The target is a phage tail assembly protein from Gallibacterium anatis, or possibly one domain of it: MKKVALTQGLRRGDTTIDEIEVFRPNVMSLKGLKLIEVLSADVNAIGVLLPRITSPSLSKAEVQALDVTDFVELTTAVLSFFNNKDETETMYA

The starting binder is a nanobody: QVQLVESGGGLVQAGDSLRLSCAASGLTGRIDFMGWFRQAPGREREFVASITYKGDTFYGTDSVKGRFAISRDNAKNTMYLQMNSLKPEDTAVYYCAALVSDPDGSLKNYWGQGTQVTVSS

In silico complex, binder last:
Amino acid sequence: MKKVALTQGLRRGDTTIDEIEVFRPNVMSLKGLKLIEVLSADVNAIGVLLPRITSPSLSKAEVQALDVTDFVELTTAVLSFFNNKDETETMYA
Amino acid sequence: QVQLVESGGGLVQAGDSLRLSCAASGLTGRIDFMGWFRQAPGREREFVASITYKGDTFYGTDSVKGRFAISRDNAKNTMYLQMNSLKPEDTAVYYCAALVSDPDGSLKNYWGQGTQVTVSS
């Protein structure tokens, strides 16, 4: 999973969520989604996916209320799971 | 209204280089994500490369990563794809896509109409 720091954050009652864990998608979390829509950062596809793979789990309404900078950071974390660029877990160290 | 226009495609020989551009017009906001996708005849559209506003880059395969380089010029709202050591297998229509945020907080996706790249052996 990847930890994402939110710049504006998301309010829940008296607290502000300022960090979200994004988990690697699997067959179940991608159910009903097309991979091309995820990889092109389609707002609707990302809005369906994020609730399935975040901790704390975001609602769809909460995803829609995110500051756009925070939405983009969460989307970037999602995209990093489909790209071989995440070489911090390789043996090259 | 936002429009993405690809340019720089054409007919080249195997081993040649080519630079694609994707220029955005009609912007009222910021391009948060831009990416290149390609579609060869009889195949599904595939991911080539993408770049975020902050410059994070992603590549579809190691073969593309070693030969292609994505960049963007935020002042010109233009994304580039430098394609080196081109192979006949790179023959496709290349599409750009973008995620644009407006000052009112809305996000929208856009696609260009594509530019043809043909690599002859």
């Amino acid at each position: 999973m990847k930890k994402v720091a939110l710049t504006q954050g998301l309010r829940r009652g008296d607290t502000t969520i300022d960090e979200i864990e994004v988990f690697r998608p699997n067959v179940m979390s991608l159910k009903g989604l097309k991979l091309i829509e995820v990889l092109s950062a389609d707002v609707n596809a990302i809005g369906v996916l994020l609730p399935r793979i975040t901790s704390p789990s975001l609602s769809k309404a909460e995803v829609q209320a995110l500051d756009v900078t925070d939405f983009v950071e969460l989307t970037t974390a999602v995209l990093s799971f489909f790209n071989n660029k995440d070489e911090t877990e390789t043996m090259y160290a | 209204q936002v429009q993405l226009v690809e340019s720089g495609g054409g007919l080249v020989q195997a081993g040649d280089s080519l630079r694609l551009s994707c220029a955005a017009s009609g912007l009222t906001g910021r391009i948060d994500f831009m990416g290149w996708f390609r579609q060869a005849p009889g195949r599904e559209r595939e991911f080539v490369a993408s770049i975020t506003y902050k410059g994070d880059t992603f590549y579809g395969t190691d073969s593309v990563k070693g030969r292609f380089a994505i960049s963007r010029d935020n002042a010109k709202n233009t994304m580039y794809l430098q394609m080196n050591s081109l192979k006949p297998e790179d023959t496709a229509v290349y599409y750009c896509a973008a995620l644009v945020s407006d000052p009112d907080g809305s996000l929208k996706n856009y696609w260009g109409q594509g530019t043809q790249v043909t690599v002859s052996s």

No binding was measured, and every structure and outcome here comes from computational prediction. Residues are numbered sequentially along each chain, without an antibody numbering scheme.

The site is largely helical, with hydrophobic target residues I36, L39, V43, V68, F71, V72 and L79 set among polar ones. On the binder, framework residues F37, F47 and W111 cover the target's I36, L39 and S40. CDR1 meets target A41, V72 and L79, while CDR2 reaches from target E73 to N83. CDR3 rests against target V43, V68 and F71 and hydrogen bonds to the backbone of A41 and V43.

Each mutant carries one substitution in the binder and is compared with the parent, the best design up to that point.

Does L99R, in CDR3, strengthen or weaken the complex with the target?

Result: It is predicted to weaken it greatly. The parent's L99 only grazes target A41 and V43, yet with arginine the model finds no reliable binding pose. A long, charged side chain probably fits poorly beside these nonpolar residues, so even a light contact can constrain a position.

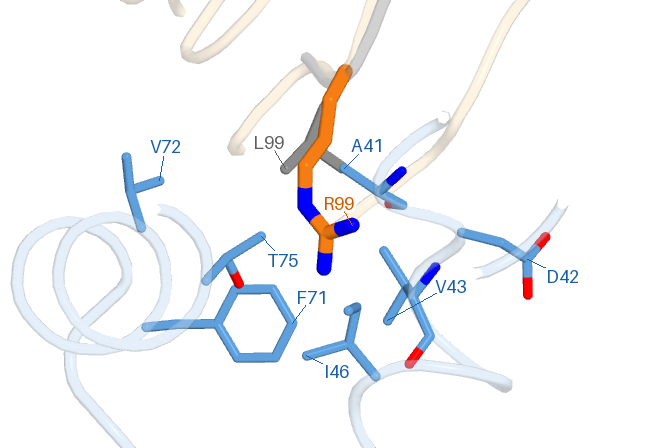
L99R laid onto the parent's pose near target A41, V43 and F71, with the old side chain gray, the new one orange and target residues blue. These views use one predicted model apiece and draw its polar contacts as dashes; the text follows the consensus of the predictions, so the two can differ.

Is L99D, with the opposite charge, likely to make the binder stickier toward the target?

Result: No, likely far less sticky. Leucine's light touch on target A41 and V43 again gives way to an uncertain pose. Since both signs of charge fare badly, the likely problem is the cost of stripping water from a charged group in a greasy spot.

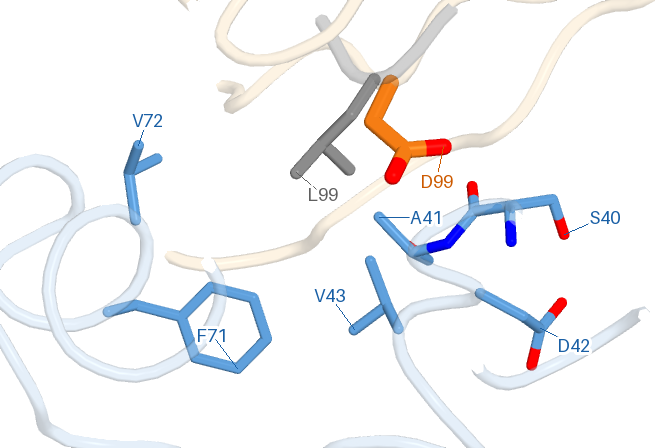
L99D laid onto the parent's pose near target A41, D42 and V43.

Is S101F, also in CDR3, a better binder, a worse binder, or equivalent?

Result: A worse binder, by prediction. Serine already sits against target V68, and phenylalanine meets the same residue without finding another partner. The ring may add bulk that this spot cannot use, although the contacts alone do not explain the loss.

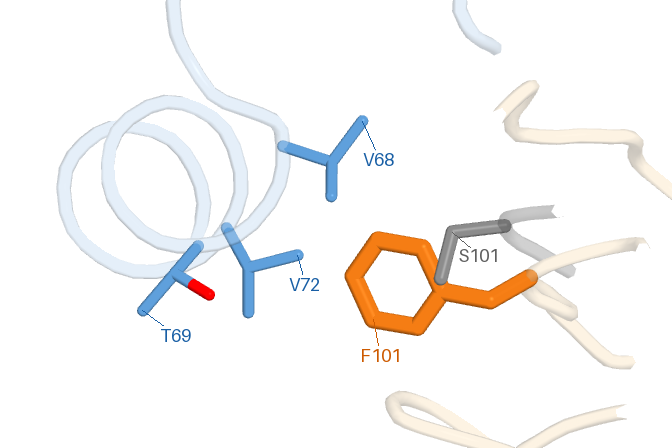
S101F beside target V68, T69 and V72.

Does F33S, in CDR1, strengthen or weaken the complex?

Result: It weakens the modelled complex sharply. The parent's ring lies against target A41 and L79, whereas the serine mutant has no dependable pose. A small hydroxyl side chain presumably cannot cover that nonpolar surface.

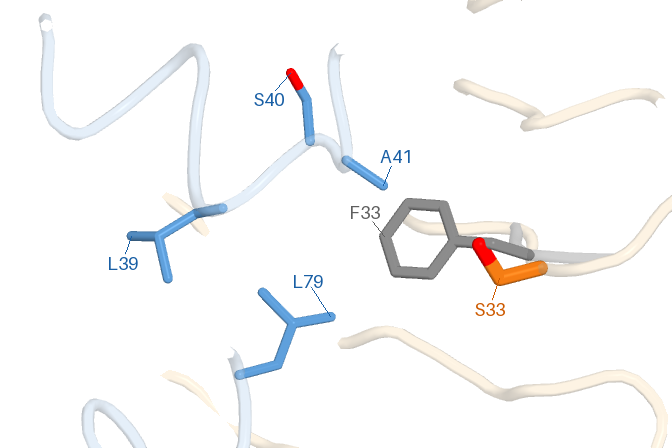
F33S laid onto the parent's pose near target S40, A41 and L79.

Is S106K, in CDR3, likely to make the binder stickier?

Result: Yes, likely stickier, and this mutant becomes the parent. Neither serine nor lysine makes a lasting contact with the target. Elsewhere, binder F58 picks up target L79, while binder L107 loses target V43. The benefit may be indirect, through loop shape or overall charge, but these contacts do not establish a cause.

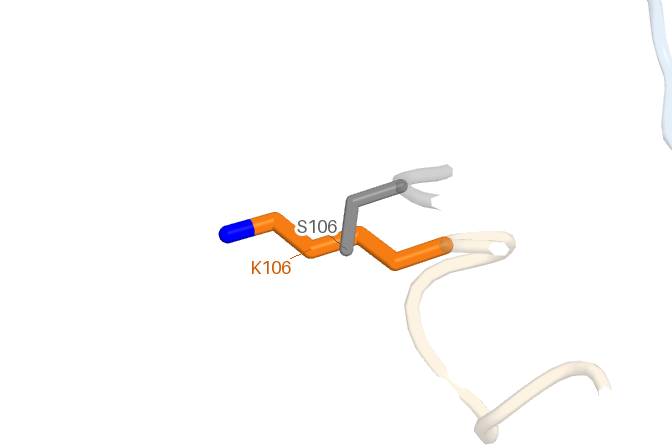
S106K, with no target residue close enough to be drawn.

Is F33Q, in CDR1, a better binder, a worse binder, or equivalent?

Result: A much worse binder in the prediction. In this parent F33 touches target S40, A41 and L79, and with glutamine no convincing pose emerges. Glutamine reaches farther than serine but ends in a polar amide, which suggests that length cannot replace a broad hydrophobic face.

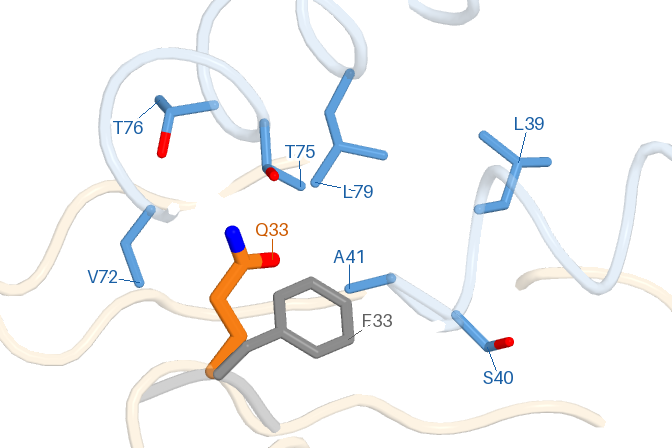
F33Q laid onto the parent's pose near target S40, A41 and L79.

Does F58N, in CDR2, strengthen or weaken the complex?

Result: It is expected to weaken it severely. F58 lies along the target helix bearing T76, L79 and S80, and the asparagine mutant cannot be placed with confidence. A short amide probably supplies too little nonpolar surface to rest on that helix.

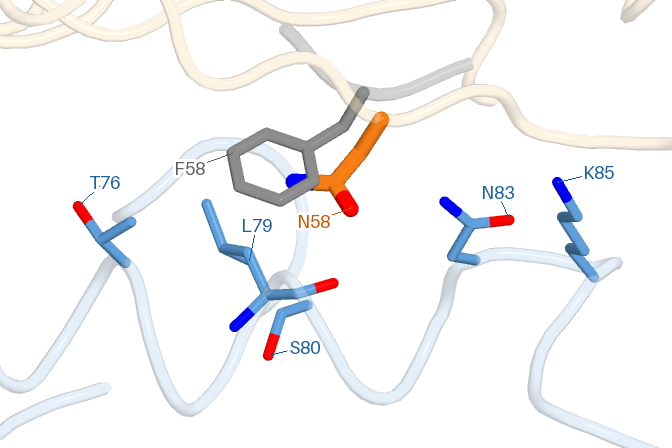
F58N near target T76, L79, S80 and N83.

Is F58Y, which adds only a hydroxyl, likely to make the binder stickier?

Result: No, likely much less sticky. Tyrosine keeps target T76 and S80 and reaches N83 and K85, but it gives up L79. Binder L107 also regains target V43. The hydroxyl may draw the ring away from the leucine toward the polar loop, in which case the new contacts are a poor trade for hydrophobic packing.

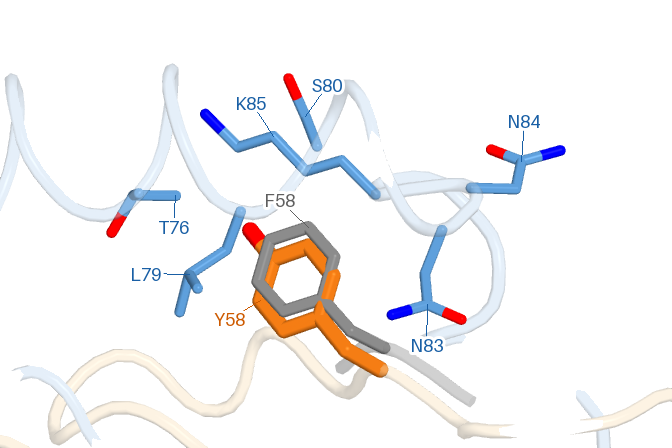
F58Y among target T76, L79, S80, N83 and K85.

Is F58E a better binder, a worse binder, or equivalent?

Result: A far worse binder, as computed. The ring that covered target T76, L79 and S80 is gone, and the pose becomes uncertain. Target K85 is nearby, but any attraction to it seems unable to repay the lost packing.

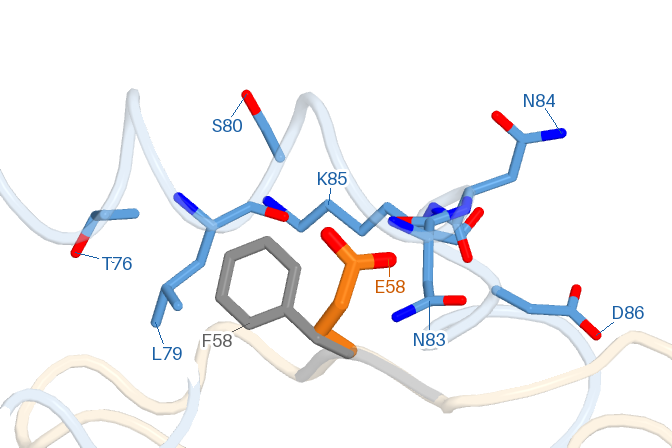
F58E laid onto the parent's pose near target T76, L79, S80 and K85.

Does G55V, in CDR2, strengthen or weaken the complex?

Result: It weakens the predicted complex. Glycine has no stable target contact, and valine merely brushes target M91. A hydrogen bond appears between binder D62 and target N84, without rescuing the mutant. Glycine allows backbone angles that valine resists, so loop strain is one possible explanation.

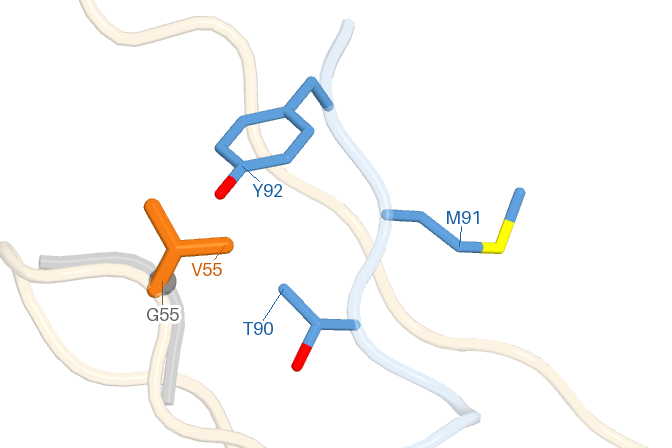
G55V near target T90, M91 and Y92.

Is K108Y, in CDR3, likely to make the binder stickier?

Result: Yes, likely stickier, so it joins S106K in the parent. Lysine makes no persistent contact, while tyrosine just reaches target V43. An aromatic ring suits a valine neighbor, but so faint a contact hardly explains the gain. The ring may also help to brace the loop.

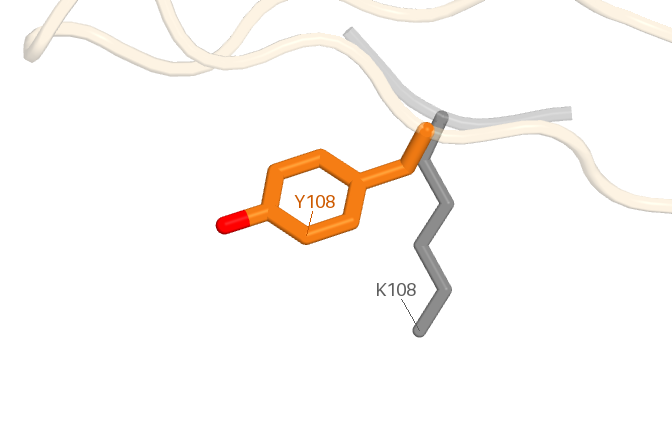
K108Y, with no target residue near enough to be shown.

Is L99K, in CDR3, a better binder, a worse binder, or equivalent?

Result: A far worse binder, according to the model. Lysine touches target A41 as leucine does, but the whole binder shifts. Binder F33 leaves target S40 and L79 for V72 and T75, binder F37 loses target L39, and binder R30 forms a hydrogen bond to target T69. As with arginine and aspartate, the interface seems unable to house a charge here, and moving costs it established packing.

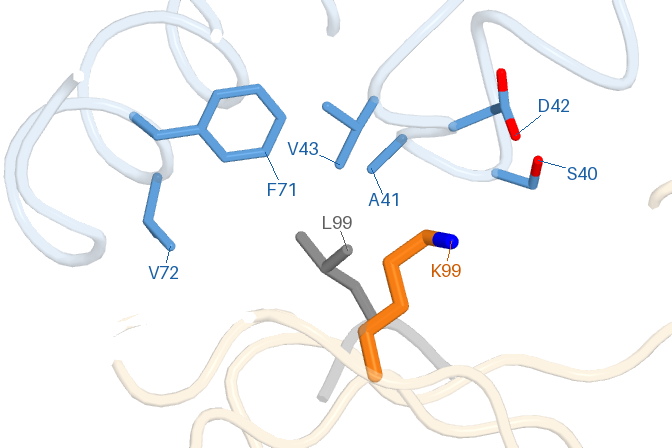
L99K near target A41, V43, F71 and V72.

Does D32L, in CDR1, strengthen or weaken the complex?

Result: It is predicted to strengthen it, and the substitution is carried forward. Aspartate lies against target V72, whereas leucine spans both V68 and V72. Binder Y53 now rests on target T69 and hydrogen bonds to E73. Binder L99 trades target A41 for F71, and binder S101 lets go of target V68. Replacing a carboxylate with hydrocarbon plausibly suits the valines and lets neighboring side chains settle.

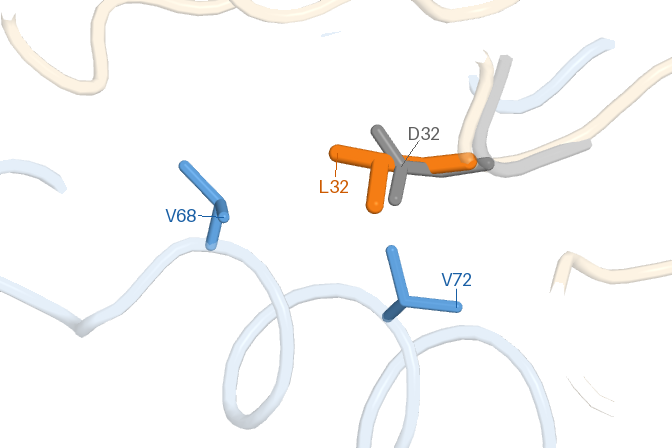
D32L beside target V68 and V72.

Is F58S, in CDR2, likely to make the binder stickier?

Result: No, likely less sticky. Here the parent's F58 covers target T76, L79, S80 and N83, while serine keeps only a glancing contact with N83. The drop is milder than for earlier substitutions at this position, though the parent also differs. Lost nonpolar packing is again the probable cause.

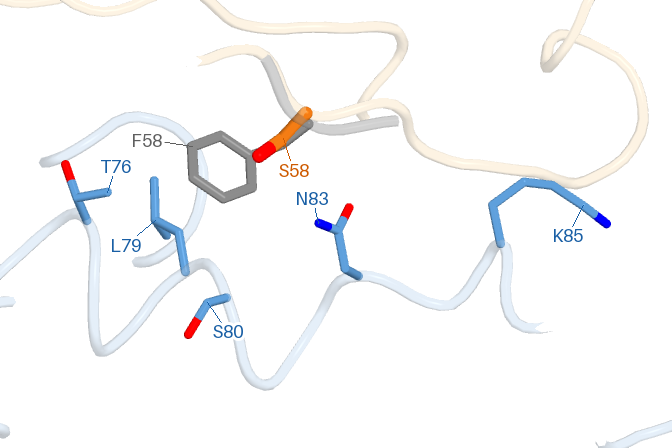
F58S near target T76, L79, S80 and N83.

Is F33A, in CDR1, a better binder, a worse binder, or equivalent?

Result: A worse binder, on the model's estimate. Alanine holds none of the ring's contacts with target S40, A41 and L79, and binder Y53 loses its hydrogen bond to target E73. Taken with serine and glutamine, this suggests that the position needs size as well as nonpolar character.

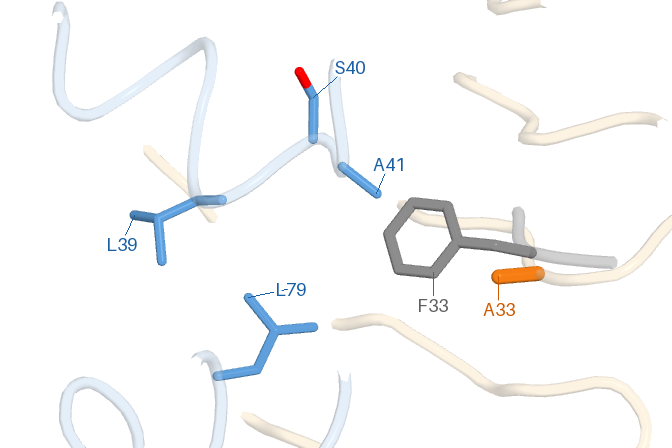
F33A near target S40, A41 and L79.

Does L32I, in CDR1, strengthen or weaken the complex?

Result: It weakens the computed complex. Both isomers touch target V68 and V72, but with isoleucine, binder Y53 loses target T69 and its hydrogen bond to E73. Binder S101 and L107 regain target V68 and V43, respectively, without making up the difference. Isoleucine branches closer to the backbone, which may disturb the arrangement that leucine supports.

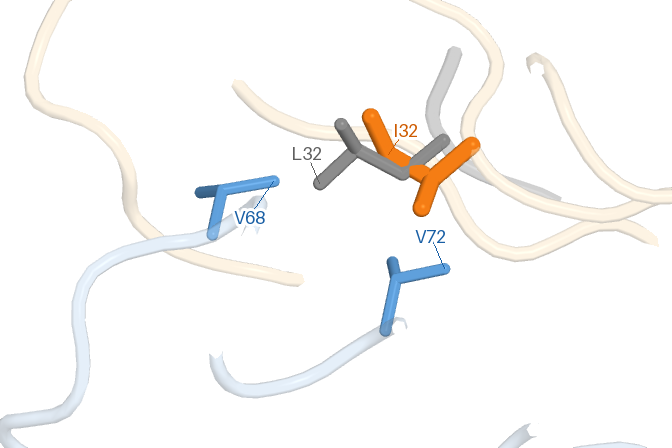
L32I beside target V68 and V72.

The best design overall combines D32L, S106K and K108Y. It is predicted to bind far better than the starting nanobody, with a confidently modelled interface: QVQLVESGGGLVQAGDSLRLSCAASGLTGRILFMGWFRQAPGREREFVASITYKGDTFYGTDSVKGRFAISRDNAKNTMYLQMNSLKPEDTAVYYCAALVSDPDGKLYNYWGQGTQVTVSS

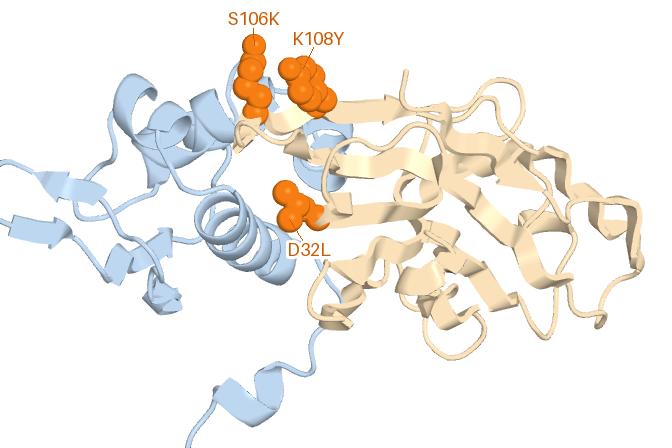
The whole final complex, with the target pale blue, the binder pale orange and side chains that differ from the start as orange spheres.

For this target, the predictions favor hydrophobic side chains of the right shape at the center of the interface. Binder position 33 prefers phenylalanine against target S40, A41 and L79, and position 58 prefers it along target T76, L79, S80 and N83. Leucine is favored at 32, across target V68 and V72, and at 99, beside target F71. Serine does better than phenylalanine at 101, and glycine better than valine at 55. Lysine at 106 and tyrosine at 108 are also favored, for reasons that remain unclear.

Other modelled contacts were never tested by substitution. Binder F37, R45, F47 and W111 cover the target's I36, L39 and S40 patch, and binder L107 meets target V68 and F71. Polar links join binder Y53 and K54 to target E73, binder Y59 to target N83, binder D62 and K65 to target N84, and binder N109 to the target backbone at A41 and V43. Binder D56 lies near the like charge of target E73, a possible weak point.

The predictions argue against either charge at binder position 99 and against small or polar replacements at 33 and 58. They also warn against assuming that a close chemical relative will do, since tyrosine at 58 and isoleucine at 32 both lower the predicted binding.